# Side-chain edits in a nanobody designed against NATD1

The target was NATD1 from Schistocerca.

Target sequence: MLRRSARILARTVKPNASTTAIMQFSTDALEVSHDKSVKEFFITLGKERAVLQYDEDACGVVDLLHTEVPSIFQGKGVGRILAKAAFDYVHNNELKMKLTCDYLQKAIDSFPEYKKIVVN

Starting nanobody, numbered sequentially along the chain: QVQLQESGGGLVQAGGSLRLSCAASGSVSRIFRWGWYRQAPGKQRELLASILGYSRTKYADSVKDRFTISRDNAKNTVYLQINSLKPEDTAVYYCNSGTSRPGSSSEEYWGQGTQVTVSS

Backbone model:
């Protein structure tokens, strides 16, 4: 019952990108968007936006730089959802990553399978 | 804690060039963003150039054709090349950096500044 209601309530104007805005405090319908042109992973909820920013070094290593999560998202696992999306991307493209972002230094402990692709 | 130290300022004739340096020490592995600012007497501090990560640069329109920001990761140092200098470029130039903090926020650090004086 509760999972269905979270998806029903997300009815602000959706961006044309593959993002979904949700007004409830449920994370079940949150979709992570990836914009490679600006090197960001993000989740949009109404006017609020949670983002993970990255860059690539000269060797093609993906440096996960900073995660910014507005207060409306905090305490709801949104940082973990962004982290997983970024880690999956690096893994699925057979790349390596650096974790400059302080939050991701801790978040990687919840994804031990991805520790092998982290470089210094 | 991050400590920033600017250098490379001085007196230069109009049309000349300087290269400003900003060396970082302390918790440098968390720095994800660097910026250069300036402040002339009686004016507000203005952002001139920034780097997010390694190559994601931005410039103020007033300087984008004359100033170049760059970064030496091995030395934890960022540079500002300032060319075709004019008397109105006379100011104290400040380095700024941003580091990630727990809770998906950032903290900013400032150097003490280096004086650039452009004479006719």
């Amino acid at each position: 019952m509760l999972r269905r209601s979270a998806r029903i309530l997300a009815r602000t104007v959706k961006p044309n990108a593959s993002t979904t805005a949700i007004m409830q405090f449920s994370t079940d319908a949150l979709e992570v968007s990836h914009d490679k042109s600006v090197k960001e992973f993000f989740i949009t909820l109404g006017k609020e936006r949670a983002v993970l920013q990255y860059d690539e070094d000269a060797c093609g290593v993906v440096d996960l730089l900073h995660t910014e999560v507005p207060s409306i998202f905090q305490g709801k696992g949104v940082g973990r959802i962004l982290a997983k999306a970024a880690f999956d991307y690096v893994h699925n493209n057979e790349l390596k990553m650096k974790l400059t972002c302080d939050y991701l230094q801790k978040a990687i402990d919840s994804f031990p399978e991805y520790k092998k692709i982290v470089v210094n | 804690q991050v400590q920033l130290q600017e250098s490379g300022g001085g007196l230069v004739q109009a049309g000349g060039s300087l290269r400003l340096s900003c060396a970082a020490s302390g918790s440098v592995s968390r720095i994800f963003r660097w910026g250069w600012y300036r402040q002339a007497p009686g004016k507000q501090r203005e952002l001139l150039a920034s780097i997010l990560g390694y190559s994601r640069t931005k410039y103020a329109d007033s300087v984008k054709d004359r100033f170049t920001i760059s970064r030496d990761n091995a030395k934890n140092t960022v540079y500002l090349q300032i060319n075709s200098l004019k008397p109105e470029d006379t100011a104290v130039y400040y380095c700024n950096s941003g580091t990630s903090r727990p809770g998906s926020s950032s903290e900013e650090y400032w150097g003490q500044g280096t004086q650039v004086t452009v004479s006719s």

All structures and binding outcomes described here were predicted by computation, and none was measured.

## 1. Positions 55 and 101

The first design put arginine in place of Ser55 (CDR2) and lysine in place of Arg101 (CDR3). Ser55 had hydrogen-bonded to target Asp55 through both backbone and side chain, whereas Arg101 only grazed target Asp102.

The prediction put it far behind the starting nanobody, which remained the reference, the best design so far. No reliable binding pose emerged. Arginine may have been too long to reproduce serine's close hydrogen bond, although the two edits could not be separated.

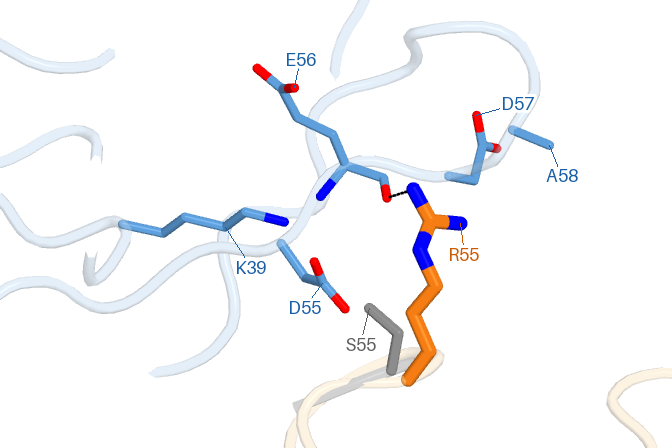
Arginine in place of Ser55 near target Lys39 and Asp55, with the old side chain gray, the new one orange and target residues blue. In every panel, a dashed line is a polar contact in that particular model; some don't hold up in repeat predictions, and the text doesn't count them.

## 2. Positions 29, 32 and 105

Threonine was introduced in place of Ser29, asparagine in place of Phe32 and leucine in place of Ser105. In CDR1, Phe32 had rested against target Leu65 and His66. Ser29 brushed target Thr100, and Ser105 target His66.

The combination was strongly disfavored by the calculation and could not be placed with confidence. Losing Phe32 was a plausible cause, since a small amide would cover leucine poorly.

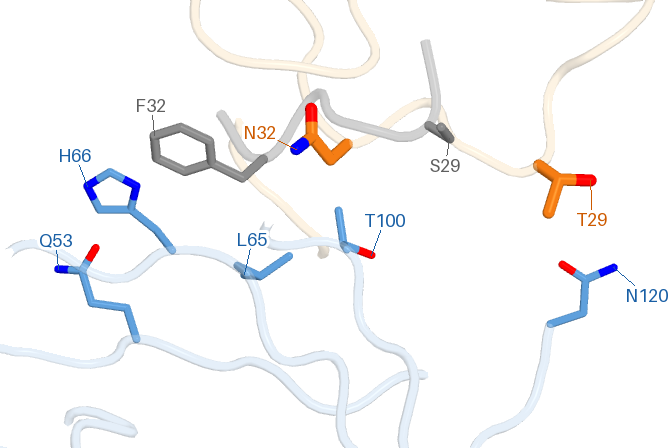
Asparagine in place of Phe32 and threonine in place of Ser29, with target Leu65, His66 and Thr100.

## 3. Positions 30, 54 and 55

This design carried serine in place of Arg30, leucine in place of Tyr54 and alanine in place of Ser55. Arg30 had lain against target Asp102 and Gln105, in a helix. Binder Tyr54 covered target Asp55, Asp57 and Asp63, hydrogen-bonding to Asp63 and, through its backbone, to Asp55, which Ser55 also engaged.

It scored far below the reference, with no dependable pose. Removing two hydroxyls and a positive charge probably left these acidic residues short of partners.

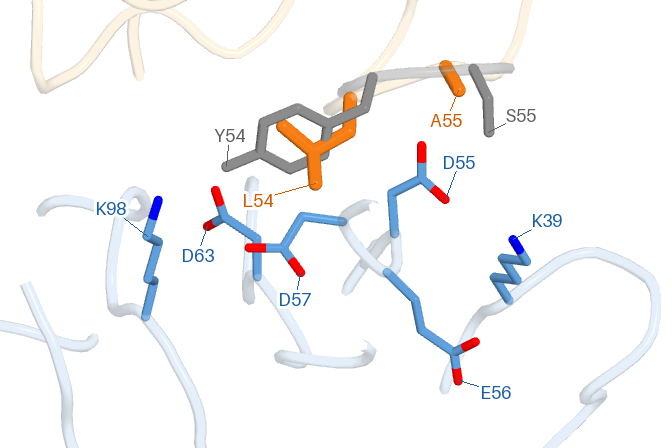
Leucine in place of Tyr54 and alanine in place of Ser55, overlaid on the earlier pose beside target Asp55, Asp57 and Asp63.

## 4. Positions 30 and 52

Tyrosine went in place of Arg30, which had contacted target Asp102 and Gln105, and threonine in place of Leu52, which had packed against target Gln53 and Leu65.

The pair was computed to be highly unfavorable, leaving the binding mode uncertain. Lost charge complementarity at position 30 or reduced hydrophobic coverage at position 52 could each have been responsible.

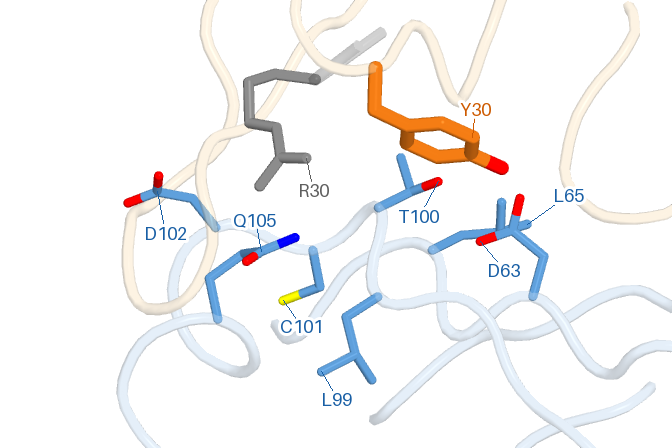
Tyrosine in place of Arg30, overlaid on the earlier pose near target Asp102 and Gln105.

## 5. Positions 55 and 102

The edits were asparagine in place of Ser55, a hydrogen-bond partner of target Asp55, and isoleucine in place of Pro102, which lightly touched target Asp102.

This design came out far behind in the prediction and lacked a credible pose. Asparagine can donate hydrogen bonds, but its reach differs from serine's, and removing proline may also have loosened CDR3.

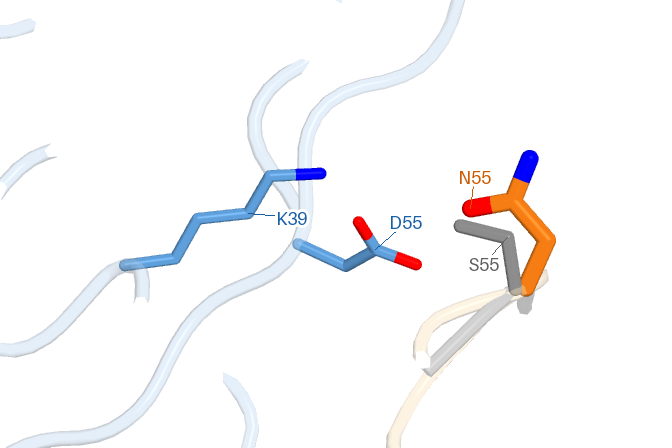
Asparagine in place of Ser55, with target Lys39 and Asp55.

## 6. Position 104

A single edit put threonine in place of Ser104, a CDR3 residue that had packed against target Glu68 and Val69.

The calculation favored it, and it became the reference. Thr104 contacted target Thr67, Val69 and Tyr103, although binder Ser100 lost its hydrogen bond to target His66. The added methyl group probably filled space among these partly nonpolar side chains without sacrificing the hydroxyl.

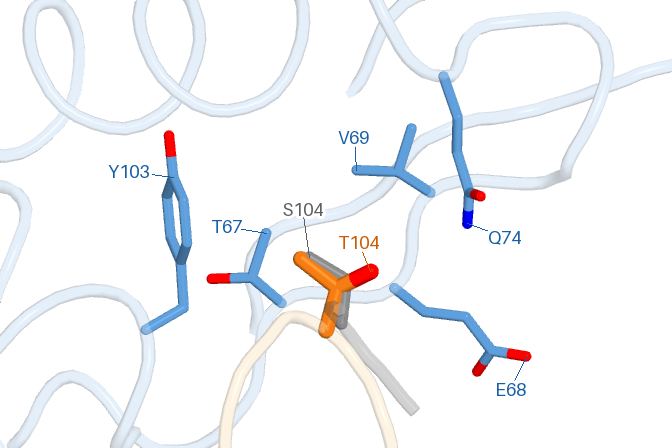
Threonine in place of Ser104, among target Thr67, Glu68, Val69, Gln74 and Tyr103.

## 7. Positions 52 and 106

Phenylalanine was tried in place of Leu52, together with aspartate in place of Ser106. Leu52 had sat on target Gln53 and Leu65, while Ser106 skimmed target His66.

The design scored far below the reference, and no trustworthy complex was obtained. The ring may have crowded the target's strands, or the aspartate may have been repelled by this acidic face.

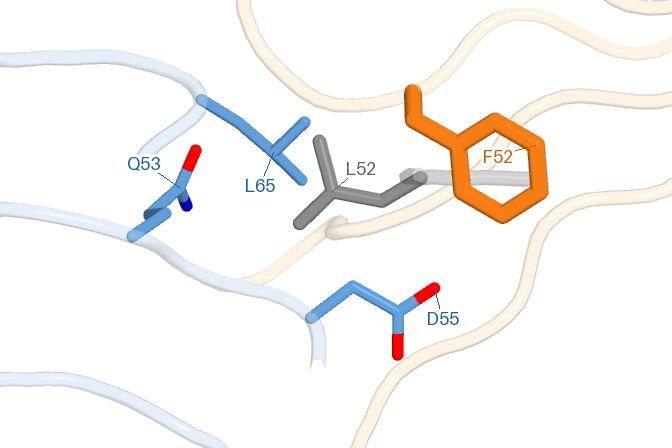
Phenylalanine in place of Leu52, with target Gln53, Asp55 and Leu65.

## 8. Positions 56 and 104

This design had glutamate in place of Arg56 and histidine in place of Thr104. Arg56 had formed a salt bridge with target Glu40, hydrogen-bonded to the backbone of target Val38, Lys39 and Tyr54, and leaned on target Lys39 and Asp55. Thr104 lay against target Thr67, Val69 and Tyr103.

The edits were computed to be very unfavorable, and the pose was unresolved. Glutamate would be expected to repel Glu40 and could not donate hydrogen bonds to backbone carbonyls. Histidine's bulk may have added to the cost.

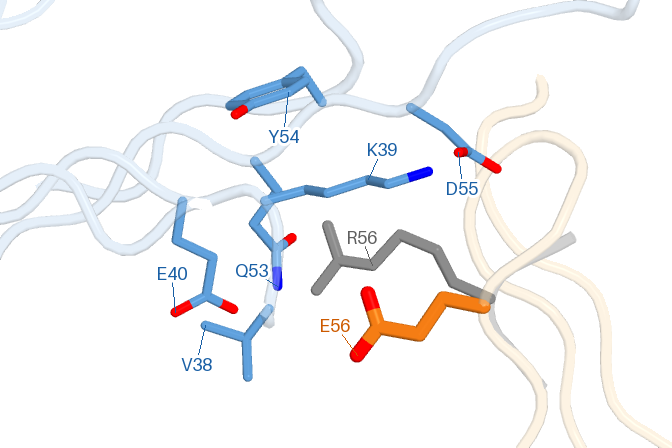
Glutamate in place of Arg56, overlaid on the earlier pose near target Val38, Lys39, Glu40 and Tyr54.

## 9. Position 54

The only edit was arginine in place of Tyr54, which had spanned target Asp55, Glu56, Asp57 and Asp63 and hydrogen-bonded to Asp55 and Asp63.

It was heavily disfavored by the calculation and yielded no convincing pose. Despite its complementary charge, flexible arginine apparently could not substitute for a flat ring bearing a well-positioned hydroxyl.

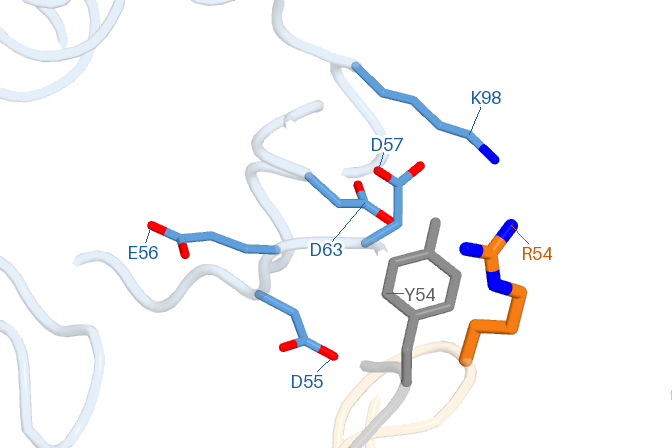
Arginine in place of Tyr54, with target Asp55, Glu56, Asp57 and Asp63.

## 10. Positions 32, 55 and 101

Leucine was used in place of Phe32, with tyrosine in place of both Ser55 and Arg101. Phe32 had covered target Leu65 and His66, Ser55 had bonded to target Asp55, and Arg101 had marginally contacted target Asp102.

In the prediction the design fell far behind, with no well-defined placement. Reduced packing at position 32 and crowding at position 55 were both possible, but neither was isolated.

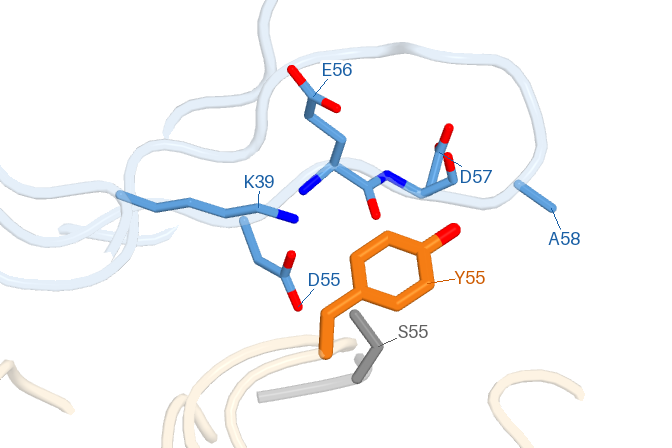
Tyrosine in place of Ser55, overlaid on the earlier pose near target Lys39 and Asp55.

## 11. Positions 103 and 105

Two CDR3 edits put serine in place of Gly103 and threonine in place of Ser105. Gly103 had brushed target Asp102 and Tyr103, and Ser105 target His66.

The pair came out ahead in the prediction and was carried forward. The new contacts were faint: Ser103 with target Gln74, and Thr105 with target His66, Thr67 and Glu68. Elsewhere, binder Ser100 regained its hydrogen bond to His66 and packed against it, Arg30 gained packing on target Asp102, and Leu52 lost target Leu65. The edits may together have steadied the loop by restricting its backbone.

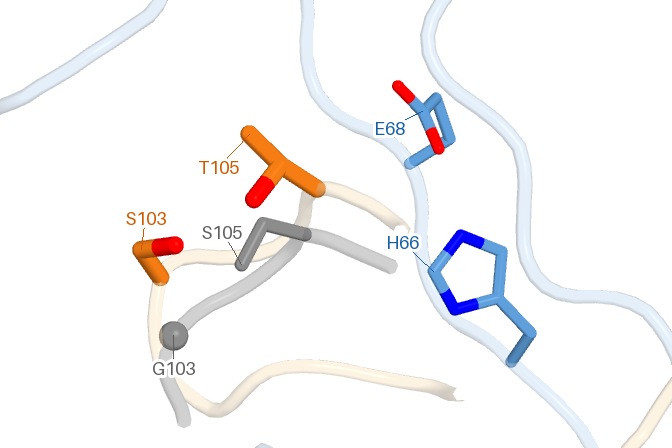
Threonine in place of Ser105 and serine in place of Gly103, with target His66 and Glu68.

## 12. Position 104

Serine was restored in place of Thr104. Besides packing against target Thr67, Val69 and Tyr103, the threonine now made a backbone-to-backbone hydrogen bond with Val69 and another hydrogen bond with target Gln74.

The reversion scored below the reference. Serine kept Thr67 and Val69, including the backbone bond, but lost Tyr103 and Gln74, while binder Arg30 gained a salt bridge with target Asp102. Threonine's methyl thus seemed both to add packing and to orient the hydroxyl.

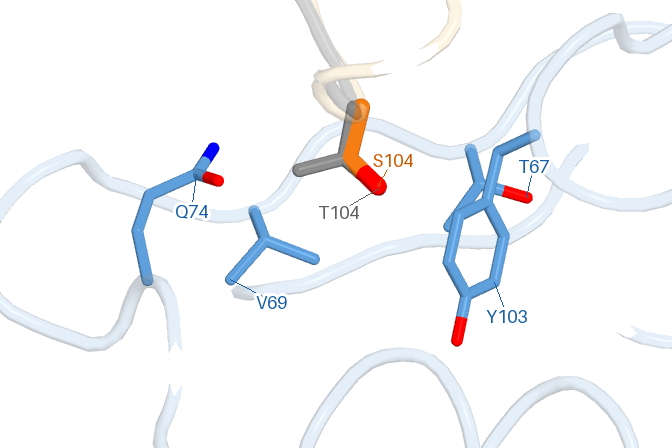
Serine in place of Thr104, with target Thr67, Val69, Gln74 and Tyr103.

## 13. Positions 54 and 101

Arginine in place of Tyr54 was combined with leucine in place of Arg101. Tyr54 had covered target Asp55, Glu56, Asp57 and Asp63, whereas Arg101 grazed target His66, Asp102 and Tyr103.

The calculation strongly disfavored this design. Arg54 kept the backbone bond to Asp55 and formed a salt bridge with Asp57 but lost Glu56 and Asp63, and Leu101 made only slight contact. Binder Leu52 recovered target Leu65, but Arg30 lost its hydrogen bonds to the backbone of target Leu99 and Thr100. One salt bridge apparently did not repay tyrosine's broader coverage.

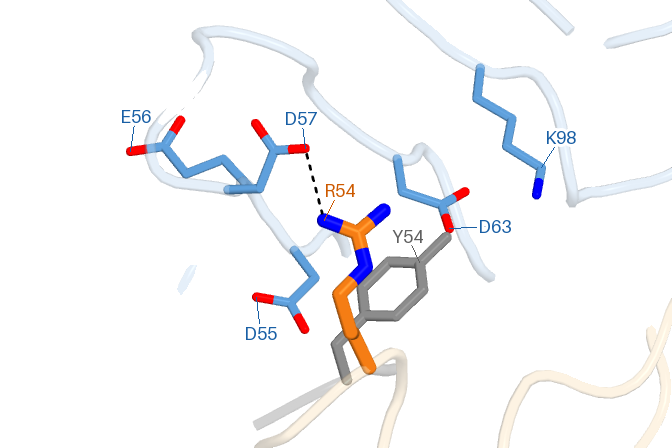
Arginine in place of Tyr54, beside target Asp55, Asp57 and Asp63.

## 14. Position 54

Arginine in place of Tyr54, whose ring lay across the target's acidic strands, was next examined alone in the current reference.

It scored far below that reference. Arg54 retained only the backbone bond to target Asp55, and binder Arg30 again lost target Leu99 and Thr100, while gaining a salt bridge with target Asp102. This edit was therefore sufficient for a large predicted loss, perhaps because tyrosine helped position the whole nanobody.

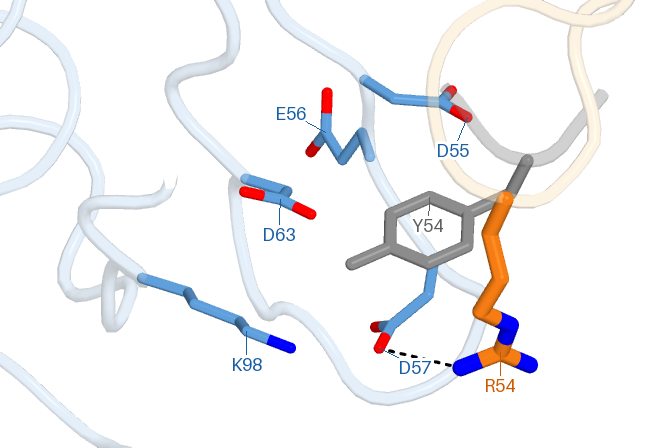
Arginine in place of Tyr54, with target Asp55, Glu56, Asp57, Asp63 and Lys98.

## 15. Position 105

This design had asparagine in place of Thr105, which had lightly touched target His66, Thr67 and Glu68.

The edit was computed to be markedly unfavorable. Asparagine brushed the same residues, so its own contacts did not explain the result. Binder Ser100, however, lost its hydrogen bond and packing with His66, although Arg30 gained the salt bridge to target Asp102 and Leu52 regained target Leu65. Threonine may have served mainly to shape CDR3.

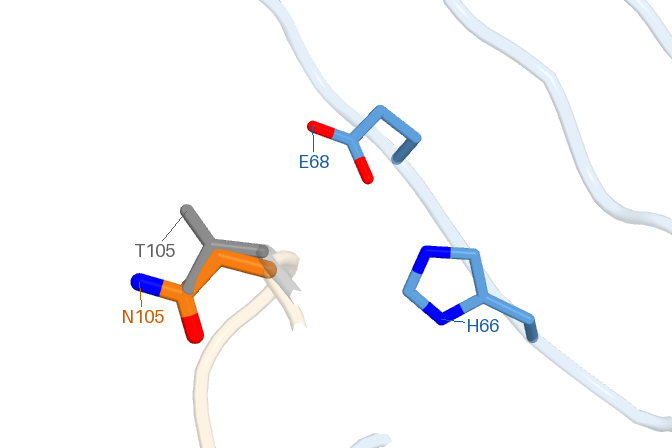
Asparagine in place of Thr105, with target His66 and Glu68.

## 16. Positions 28, 98 and 101

The edits were threonine in place of Val28, alanine in place of Gly98 and leucine in place of Arg101. Val28 and Gly98 had no persistent target contact, and Arg101 skimmed target His66, Asp102 and Tyr103.

The design was favored by the calculation and became the reference. Contacts at the edited positions were unchanged, while binder Leu52 returned to target Leu65. The benefit may have come through loop conformation, but this comparison could not assign it to one edit.

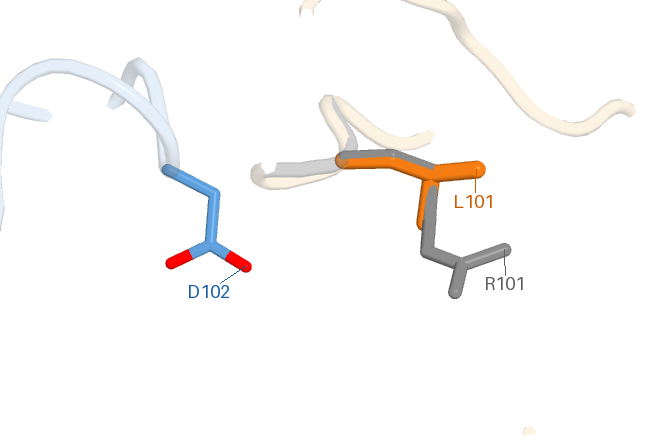
Leucine in place of Arg101, with target Asp102.

## 17. Position 101

Arginine was restored in place of Leu101, which had only grazed target His66, Asp102 and Tyr103.

This design came out behind in the prediction. Arg101 formed a backbone-to-backbone hydrogen bond with Tyr103, and binder Arg30 a salt bridge with Asp102, but binder Ser100 lost its hold on His66. Leucine thus contributed in this background, possibly by favoring a loop shape that kept Ser100 engaged.

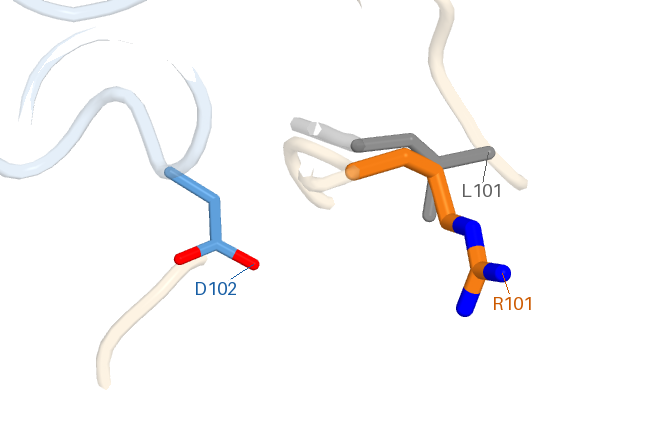
Arginine in place of Leu101, with target Asp102.

## The best design and what the target favors

Design 16 was the best overall and scored far above the start, with a confidently predicted interface. It carried Thr28, Ala98, Leu101, Ser103, Thr104 and Thr105.

Final sequence: QVQLQESGGGLVQAGGSLRLSCAASGSTSRIFRWGWYRQAPGKQRELLASILGYSRTKYADSVKDRFTISRDNAKNTVYLQINSLKPEDTAVYYCNSATSLPSTTSEEYWGQGTQVTVSS

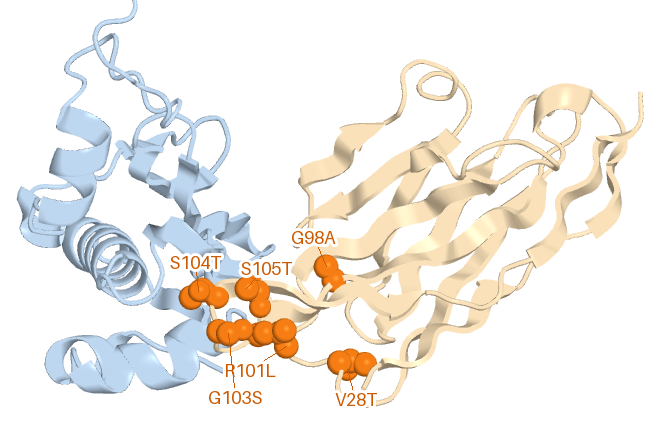
The final complex, with the target pale blue, the binder pale orange and side chains differing from the start as orange spheres.

The predictions favored keeping the binder's original contact residues in CDR1 and CDR2. Tyrosine at 54, small polar serine at 55 and positively charged arginine at 56 met the target's acidic strands. Hydrophobic Phe32 and Leu52 covered target Leu65, and Arg30 reached the backbone of target Leu99 and Thr100. Among these positions, only 54 was edited alone, so the evidence for the others was weaker.

In CDR3, the calculation favored threonine at 104 against target Thr67, Val69 and Tyr103, threonine over asparagine at 105, and leucine over arginine at 101. In the best model, binder Ser100 hydrogen-bonded to target His66 and Pro102 packed against target Asp102.

The predictions argued against arginine at 54 and, less directly, against reversing the charge at 56 or resizing the side chains at 32, 52 and 55. Added salt bridges did not ensure a predicted gain on this acidic surface, where close fit appeared to matter more.